# Designing a minibinder against an aromatic-ring-hydroxylating dioxygenase beta subunit

The target is aromatic-ring-hydroxylating dioxygenase subunit beta, from Alphaproteobacteria.

Target sequence: MRLPGDRHSLARLLVLLRRADGHGAAGSGQVSEAEAKAAVADLLADYAALLDEDRLEDWLELFAEPCRYCILPRENADLGLPQPLMLCENKAMLSDRVVALRRANIFNIHRDRHLVGGPRIRRLGSDTWSLEASYAVYQTDTEGQSRLFSVGSYRDQVVFQAGRPLFRDKLVLADTAAIPTLLATPL

Starting binder: MNFEEIKREFQYIVENAKDEEDFKRRAEEVRKRVESEEDLVFYKLFYQDALMLFRYKKRLRGR

Folding the sequences together gives this model.
């Protein structure tokens, strides 16, 4: 198999490199912003699917280094209290939690389902976006009974690195945490 | 002390500690019985989760 001519391919490569250097330039057009928003929305869809499919190792790759993952009861947020139910301050801490969940085996006996509302996505900077969405997680037991496990909202920050959207900060505002479990599953 | 034993100890601490000072005292006794590096990772993770749950439960009951 022969490749196309090298001068033509090189010229296209240089154009692409110039576009990368001009990242976040004003007037890049609605198509560029629309593509970025679509990619951020896809990131959230992948987040939900990977958790539901028990693909925690792939789920970890959706996070930047560094990152933050926090589950905060809405009641605490409303009172200005910073106390979370779960806090990982970097990707290594998230990885440790995945290892612990694999050892627990408890979660192998039910099936999770994330229902995520349409996200509101807004640019914060040249490579940084905010993402807000409602969520509900149902758990279905071996007898087919589905129960609402958690409901709330996401308040996330997403960064683009090498053209890929990654979570820099995921804040889960949980409306109800009346019976939080020891060793909580990511929401 | 293995993963399941560490979990059970922290469940007990969450239910029975009188305050945060007692929580920490009890958790230190568990720490002394953790031997491997892997189990130490689990100990730290359970400590964090248990402390957050303990504080949350105390706030709810203090209403």
């Amino acid at each position: 198999m022969r490749l196309p001519g090298d001068r033509h391919s090189l010229a296209r490569l240089l154009v692409l490199l110039r576009r990368a250097d001009g990242h976040g330039a004003a007037g890049s057009g609605q198509v560029s912003e629309a593509e970025a928003k679509a990619a951020v929305a896809d990131l959230l869809a992948d987040y939900a699917a990977l958790l539901d499919e028990d693909r925690l190792e792939d789920w970890l790759e959706l996070f930047a280094e560094p990152c933050r993952y926090c589950i905060l009861p809405r009641e605490n947020a409303d009172l200005g209290l910073p106390q979370p139910l779960m806090l990982c301050e970097n990707k290594a801490m998230l990885s440790d939690r995945v290892v612990a969940l694999r050892r627990a085996n408890i979660f192998n006996i039910h099936r999770d389902r994330h229902l995520v509302g349409g996200p509101r996505i807004r640019r914060l900077g040249s490579d940084t976006w905010s993402l807000e969405a409602s969520y509900a997680v149902y758990q279905t037991d071996t007898e087919g009974q589905s129960r609402l496990f958690s409901v709330g909202s996401y308040r996330d920050q997403v960064v683009f690195q090498a053209g890929r959207p990654l979570f820099r900060d995921k804040l889960v505002l949980a409306d109800t945490a009346a019976i939080p479990t020891l060793l909580a599953t990511p929401l | 002390m293995n993963f399941e034993e560490i979990k059970r100890e922290f469940q007990y601490i969450v239910e029975n500690a009188k305050d945060e000072e007692d929580f920490k005292r009890r958790a230190e006794e568990v720490r002394k019985r953790v031997e491997s590096e892997e189990d130490l990772v689990f100990y730290k993770l359970f400590y964090q989760d248990a402390l957050m749950l303990f504080r949350y439960k105390k706030r709810l009951r203090g209403r």

Every structure and binding change described here is a computer prediction, and none has been observed at the bench.

## F3H/Q11H/R59V

The binder's Phe3 rests on the target's Ala100, Arg103, Ala104 and Leu183, Gln11 on its Leu182, and Arg59 on its Leu81. Would F3H/Q11H/R59V disrupt binding? Yes, predicted binding is weaker, so the starting design remains the running best.

His3 hydrogen-bonds to the Ala104 backbone but gives up Phe3's other partners. His11 keeps Leu182, while Val59 only grazes Leu81. Lost packing may be the cost, though no single replacement can be blamed.

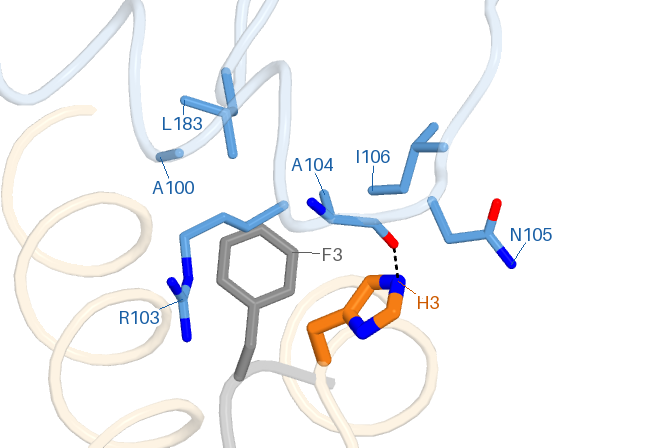
F3H near the target's Ala100, Arg103 and Ala104, with the old side chain gray, the new one orange and target residues blue. Each close-up shows one of several predicted models, with close polar atoms joined by dashes; the text follows the consensus of the predictions, so the two can differ.

## F3V/K7T

This step changes Phe3 along with Lys7, which just brushes the target's Leu182. Is F3V/K7T worth pursuing? Not for binding, which is computed to be about the same, and it is not kept.

Val3 still meets the target's Arg103 and Ala104, and Thr7 stays at the fringe. Position 3 apparently can do without an aromatic ring.

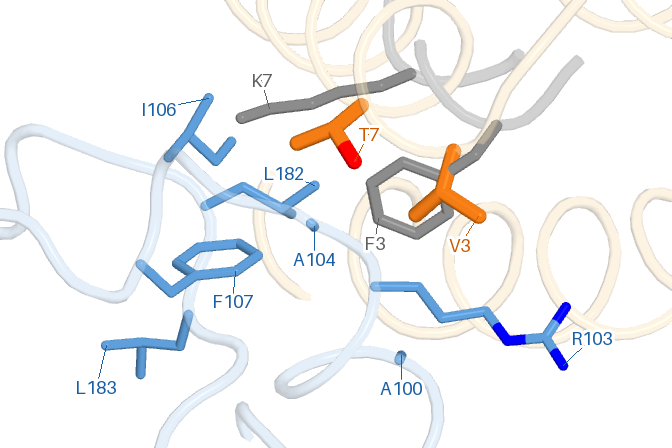
F3V and K7T near the target's Arg103, Ala104, Ile106 and Leu182.

## F10L/F46Y

The binder's Phe10 skims the target's Leu182, while Phe46 lies against Leu182 and Leu183. Can F10L/F46Y be regarded as beneficial? No, it is predicted to be detrimental.

Leu10 remains marginal, and Tyr46 trades firm packing for glancing contacts. Its added hydroxyl may sit poorly beside the target's leucines.

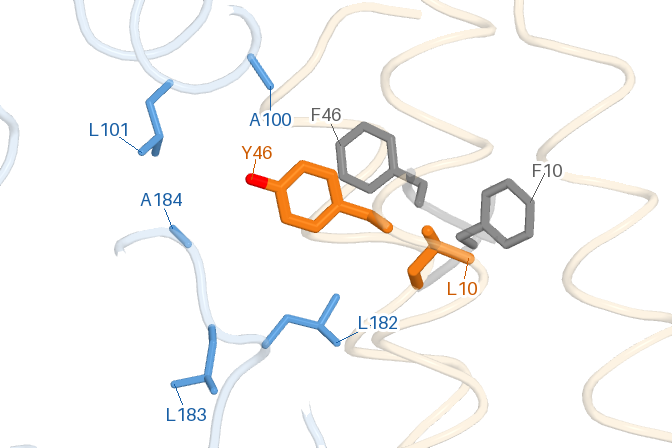
F10L and F46Y near the target's Ala100, Leu182 and Leu183.

## F42Q/F46S/R55L

On the binder's third helix, Phe42 covers the target's Val99, Ala100 and Arg103, Phe46 its Leu182 and Leu183, and Arg55 its Gln83. Does F42Q/F46S/R55L help or hurt? It hurts predicted binding badly.

The variant cannot be placed reliably on the target, so its contacts are unknown. Swapping both rings for polar groups plausibly removes too much hydrophobic surface.

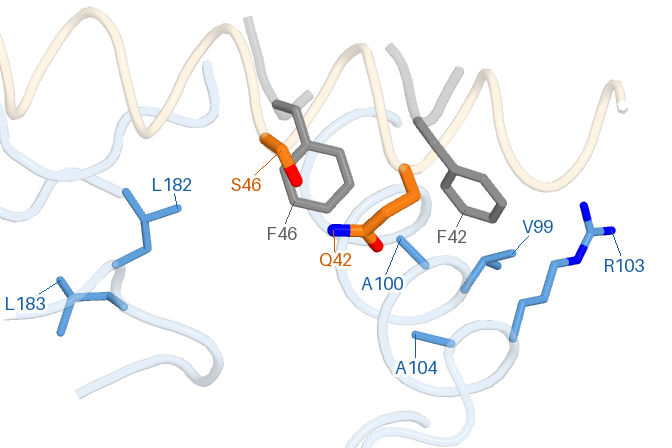
F42Q and F46S with the target's Val99, Ala100, Arg103, Leu182 and Leu183.

## E4D/L45V

The binder's Glu4 hardly reaches the target's Ala104, and Leu45 leans on its Arg97. Does E4D/L45V represent an improvement? Yes, a large predicted improvement, and it becomes the running best.

Asp4 has no lasting partner, but Val45 nestles against the target's Asp96, Arg97 and Ala100. Nearby, the binder's Lys44 gains a salt bridge to Asp96. The shorter valine probably lets the two helices sit closer, although it is not tested alone.

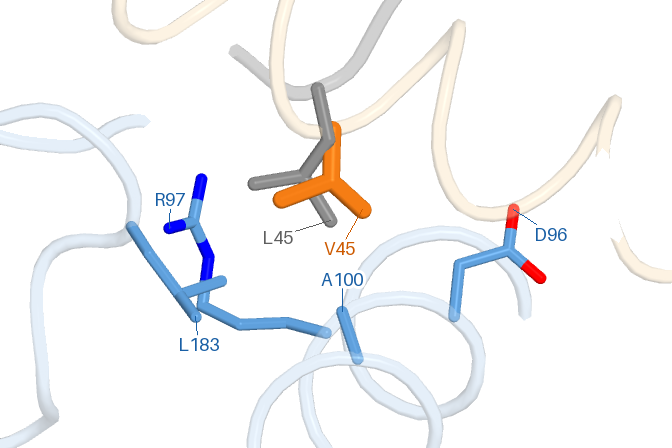
L45V near the target's Asp96, Arg97 and Ala100.

## F42W/D49G/L53F

The binder's Asp49 forms a salt bridge with the target's Arg97 and hydrogen-bonds to the backbone of its Leu183 and Ala184. Phe42 covers the patch around Ala100, and Leu53 touches Pro180. If we introduced F42W/D49G/L53F, should we expect the binder to improve? No, expect a steep decline.

No dependable binding arrangement emerges. Glycine removes the carboxylate and tends to destabilize helices, while the larger rings may crowd the interface. Any of these could contribute.

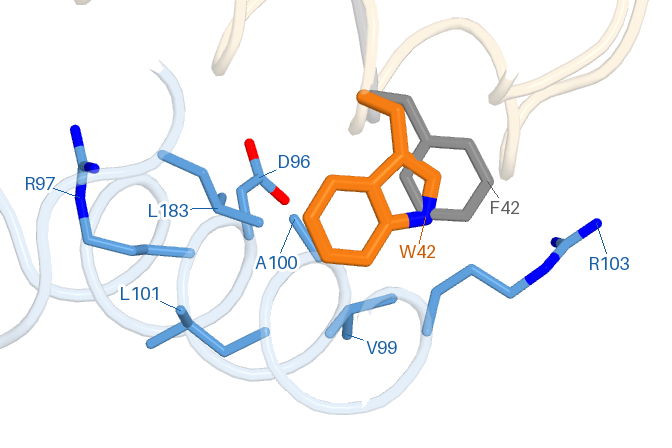
F42W near the target's Val99, Ala100 and Arg103, with the variant overlaid on the earlier design's pose.

## V45F/K57Y

The binder's Val45 fits against the target's Asp96, Arg97 and Ala100, whereas Lys57 has no regular partner. Would V45F/K57Y disrupt binding? Yes, severely, according to the prediction.

Phe45 reaches the target's Leu183 but loses Asp96, and the binder's Val41 and Phe42 both let go of Val99. Tyr57 makes only faint contact. A bulky residue at 45 likely props the helices apart, which fits the earlier gain with valine.

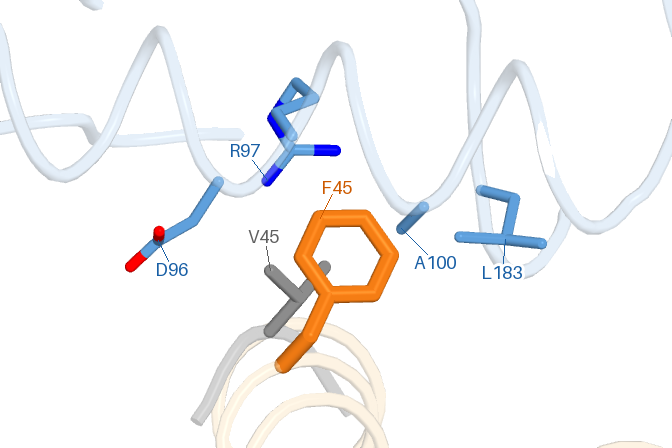
V45F near the target's Asp96, Arg97, Ala100 and Leu183.

## K7I/Y56M

The binder's Lys7 sits at the edge of the target's Leu182, and Tyr56 lies on its Ile179 and Pro180. Is K7I/Y56M worth pursuing? No, it is predicted to bind far worse.

Ile7 stays peripheral, while Met56 leaves both partners for the target's Leu85. Aromatic rings pack well against proline, so losing the tyrosine is the likelier cause.

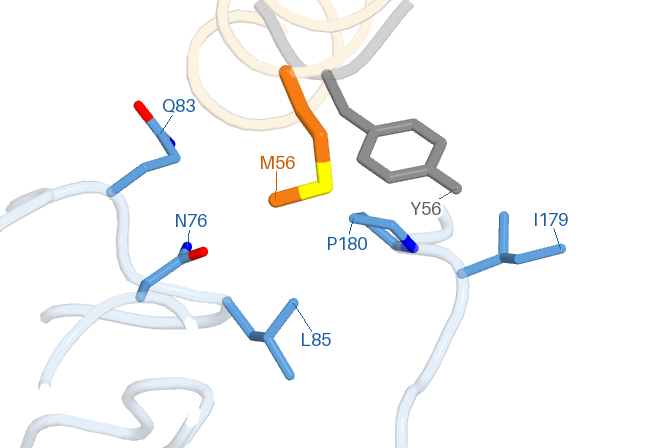
Y56M near the target's Leu85, Ile179 and Pro180.

## F42S/F46L/L53M

The binder's Phe42 spans the target's Val99, Ala100 and Arg103, with Phe46 on its Leu182 and Leu53 on its Pro180. Can F42S/F46L/L53M be regarded as beneficial? No, the computed effect is detrimental.

Ser42 scarcely reaches the old patch. Leu46 keeps Leu182, and Met53 moves there too. The binder's Asp39 gains a salt bridge to the target's Arg103, but Lys44 loses its bridge to Asp96. The new pairing seemingly cannot offset the losses.

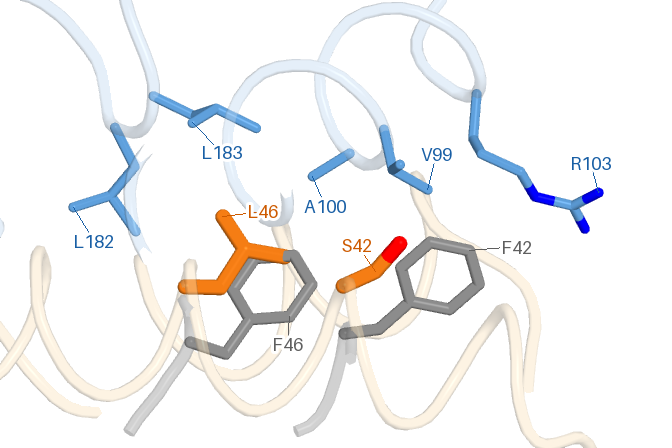
F42S and F46L near the target's Val99, Ala100, Arg103 and Leu182.

## Q48N/M52L/K58Q

The binder's Gln48 hydrogen-bonds to the target's Arg97 and Leu87 backbone. Met52 touches its Pro84, and Lys58 has no consistent contact. Does Q48N/M52L/K58Q help or hurt? It helps predicted binding, and all three replacements join the running best.

Asn48 keeps only the Leu87 bond, and Gln58 stays free. Leu52 packs against the target's Pro84 and Met86 and adds a backbone hydrogen bond with Gln83. A snugger fit at 52 is a plausible explanation, but the credit cannot be separated.

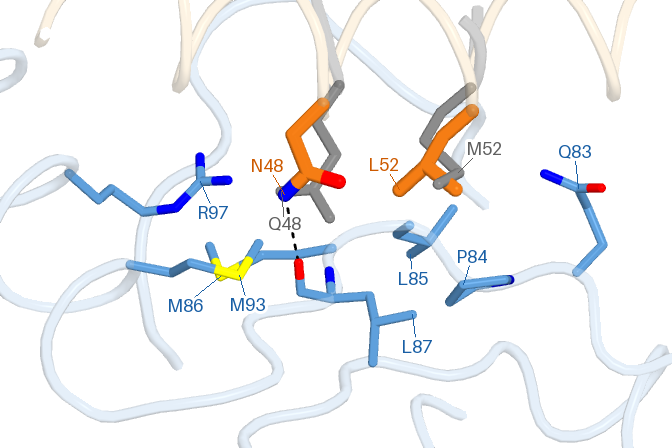
Q48N and M52L near the target's Gln83, Pro84, Met86 and Leu87.

## L53N/Y56I

The binder's Leu53 and Tyr56 share the target's Pro180, and Tyr56 also covers Ile179. Does L53N/Y56I represent an improvement? No, a large predicted regression.

Asn53 makes only passing contacts, and Ile56 shifts to the target's Gln83. Neither holds Pro180, which suggests that this loop needs their hydrophobic cover.

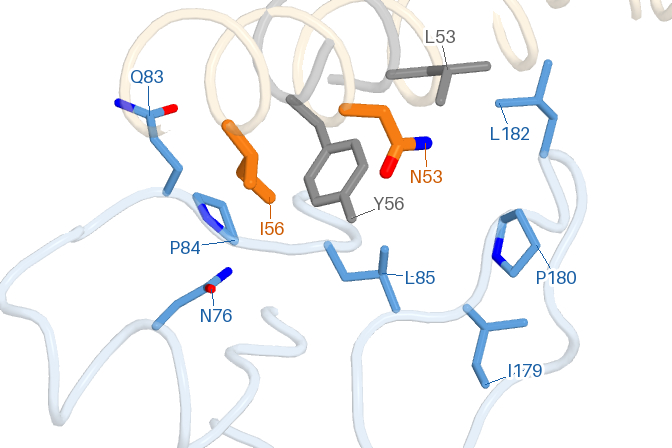
L53N and Y56I near the target's Gln83, Ile179 and Pro180.

## V41I/K44R

The binder's Val41 meets the target's Asp96 and Val99, and Lys44 pairs with that same aspartate. If we introduced V41I/K44R, should we expect the binder to improve? Yes, improvement is expected, and this becomes the running best.

The partners are unchanged, so the contacts alone do not explain the gain. Isoleucine may fill the space more fully, and arginine can grip a carboxylate through two nitrogens.

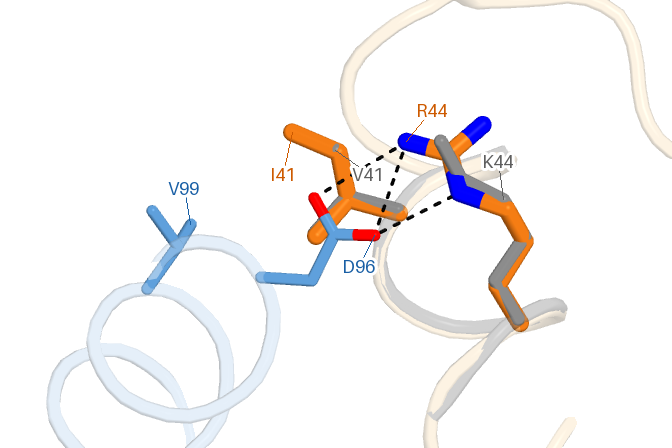
V41I and K44R beside the target's Asp96 and Val99.

## Q11R/R55G

The binder's Gln11 rests on the target's Leu182, while Arg55 now only grazes its Gln83. Would Q11R/R55G disrupt binding? No, predicted binding looks undisturbed, and the running best stays as it is.

Arg11 keeps Leu182, and Gly55 remains marginal. The side chain at 55 appears to contribute little.

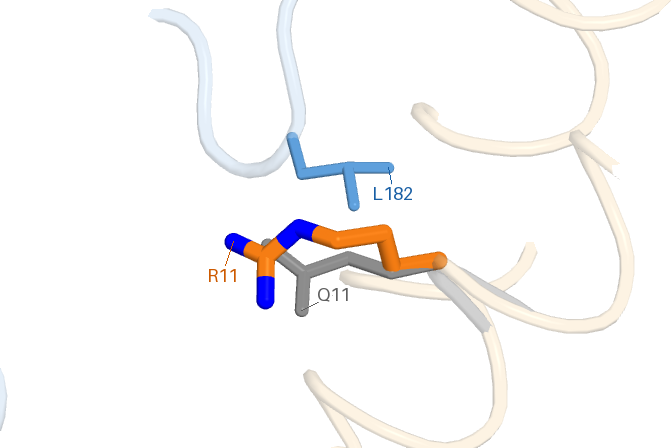
Q11R beside the target's Leu182, with the old binder overlaid on the new pose.

## R44Y/R55K

The binder's Arg44 holds the salt bridge to the target's Asp96, and Arg55 hovers near its Gln83. Is R44Y/R55K worth pursuing? No, it is computed to bind much worse.

Tyr44 finds no stable partner, while Lys55 is as peripheral as before. Since even glycine is tolerated at 55, the lost salt bridge is the probable cause.

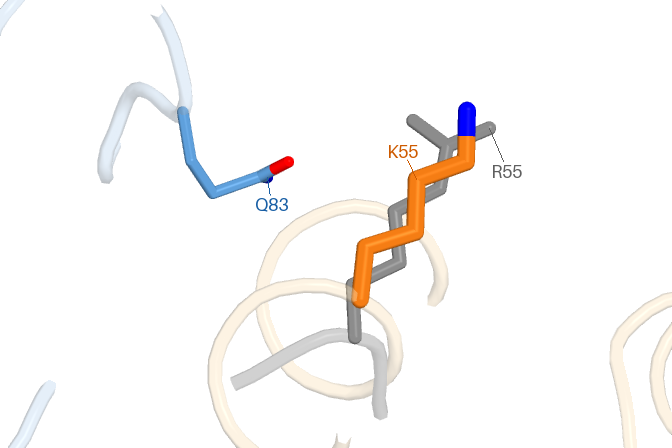
R55K beside the target's Gln83.

## K7H/D49Q

The binder's Lys7 brushes the target's Leu182, and Asp49 links its Arg97 to the backbone of its Leu183 and Ala184. Can K7H/D49Q be regarded as beneficial? No, it is predicted to be strongly detrimental.

His7 gains packing on Leu182. Gln49 still hydrogen-bonds to Arg97, but without the charge, and its backbone partner becomes the target's Leu85. A longer, neutral amide seems a poor substitute for the short carboxylate.

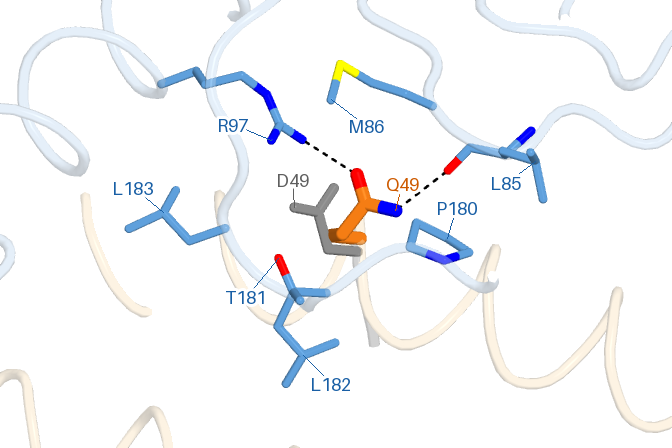
D49Q near the target's Leu85, Arg97, Leu182 and Leu183.

## D49Y/L52V

Here the binder's Asp49, partner of the target's Arg97, changes along with Leu52, which touches its Gln83, Pro84, Met86 and Pro180. Does D49Y/L52V help or hurt? It hurts, with a large drop in predicted binding.

Tyr49 hydrogen-bonds to the Pro180 backbone but abandons Arg97. Val52 keeps Pro84 and picks up Leu85, while the binder's Leu53 and Tyr56 slip off Pro180. The missing aspartate is again a likely cause, though the smaller valine may contribute.

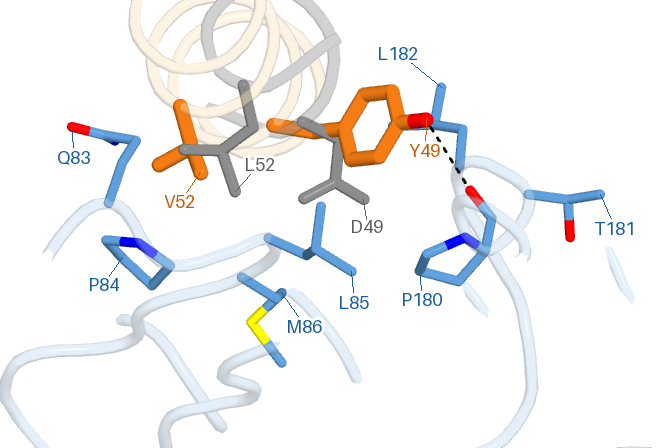
D49Y and L52V near the target's Pro84, Leu85, Pro180 and Leu182.

## F42T/R55F

The binder's Phe42 lies across the target's Val99, Ala100 and Arg103, with Arg55 on the fringe by its Gln83. Does F42T/R55F represent an improvement? No, a predicted regression.

Thr42 hydrogen-bonds to Arg103, and the binder's Asp39 again forms a salt bridge there, but the ring's packing is gone. Phe55 remains marginal. As with serine, polar contacts apparently cannot make up for the phenylalanine.

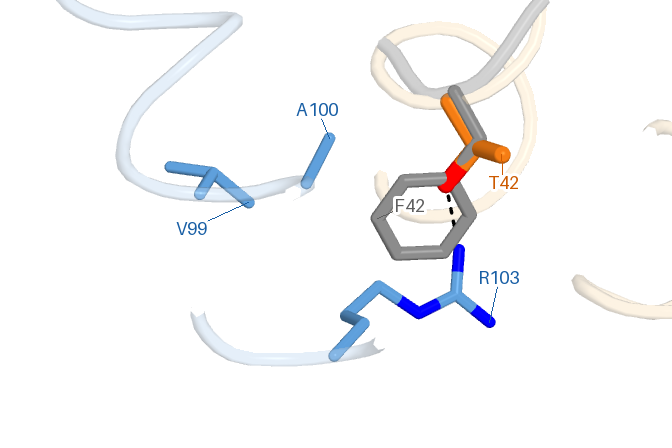
F42T near the target's Val99, Ala100 and Arg103.

## What this target wants from a binder

The best design overall carries E4D/L45V, Q48N/M52L/K58Q and V41I/K44R. It is predicted to bind far better than the start, with a confidently modelled interface.

Final binder: MNFDEIKREFQYIVENAKDEEDFKRRAEEVRKRVESEEDLIFYRVFYNDALLLFRYKQRLRGR

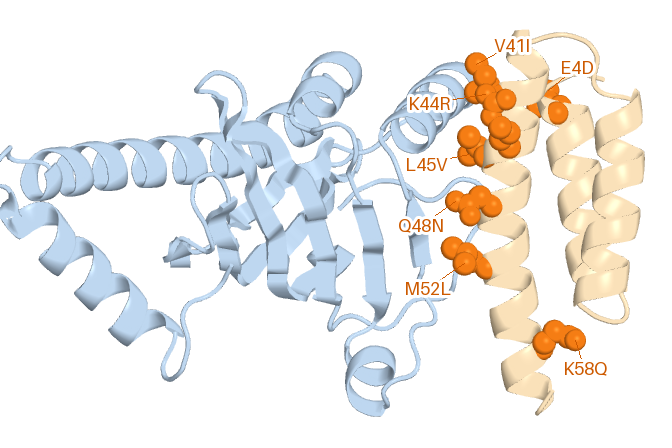
The whole final complex, with the target pale blue, the binder pale orange and side chains that differ from the start as orange spheres.

The binder's third helix carries most of the interface. Because replacements come in groups, preferences at single positions are inferences.

Against the target helix running from Asp96 to Arg103, the predictions favor isoleucine at binder position 41, phenylalanine at 42 and a compact valine at 45. They also favor complementary charges, with arginine at 44 for the target's Asp96 and aspartate at 49 for its Arg97. That aspartate also binds the backbone of the target's Leu183 and Ala184, and every variant lacking it is predicted to be far worse.

Along the target's strand and loops, the favored binder residues are Phe46 on Leu182, Asn48 at the Leu87 backbone, Leu52 on Pro84 and Met86, and Leu53 and Tyr56 over Pro180. Binder positions 3, 7, 11 and 55 each tolerate at least one substitution, so they seem less demanding.

The predictions argue against bulk at 45, neutral residues at 44 or 49, and giving up the native rings at 42, 46 or 56, even when the replacement brings a new hydrogen bond.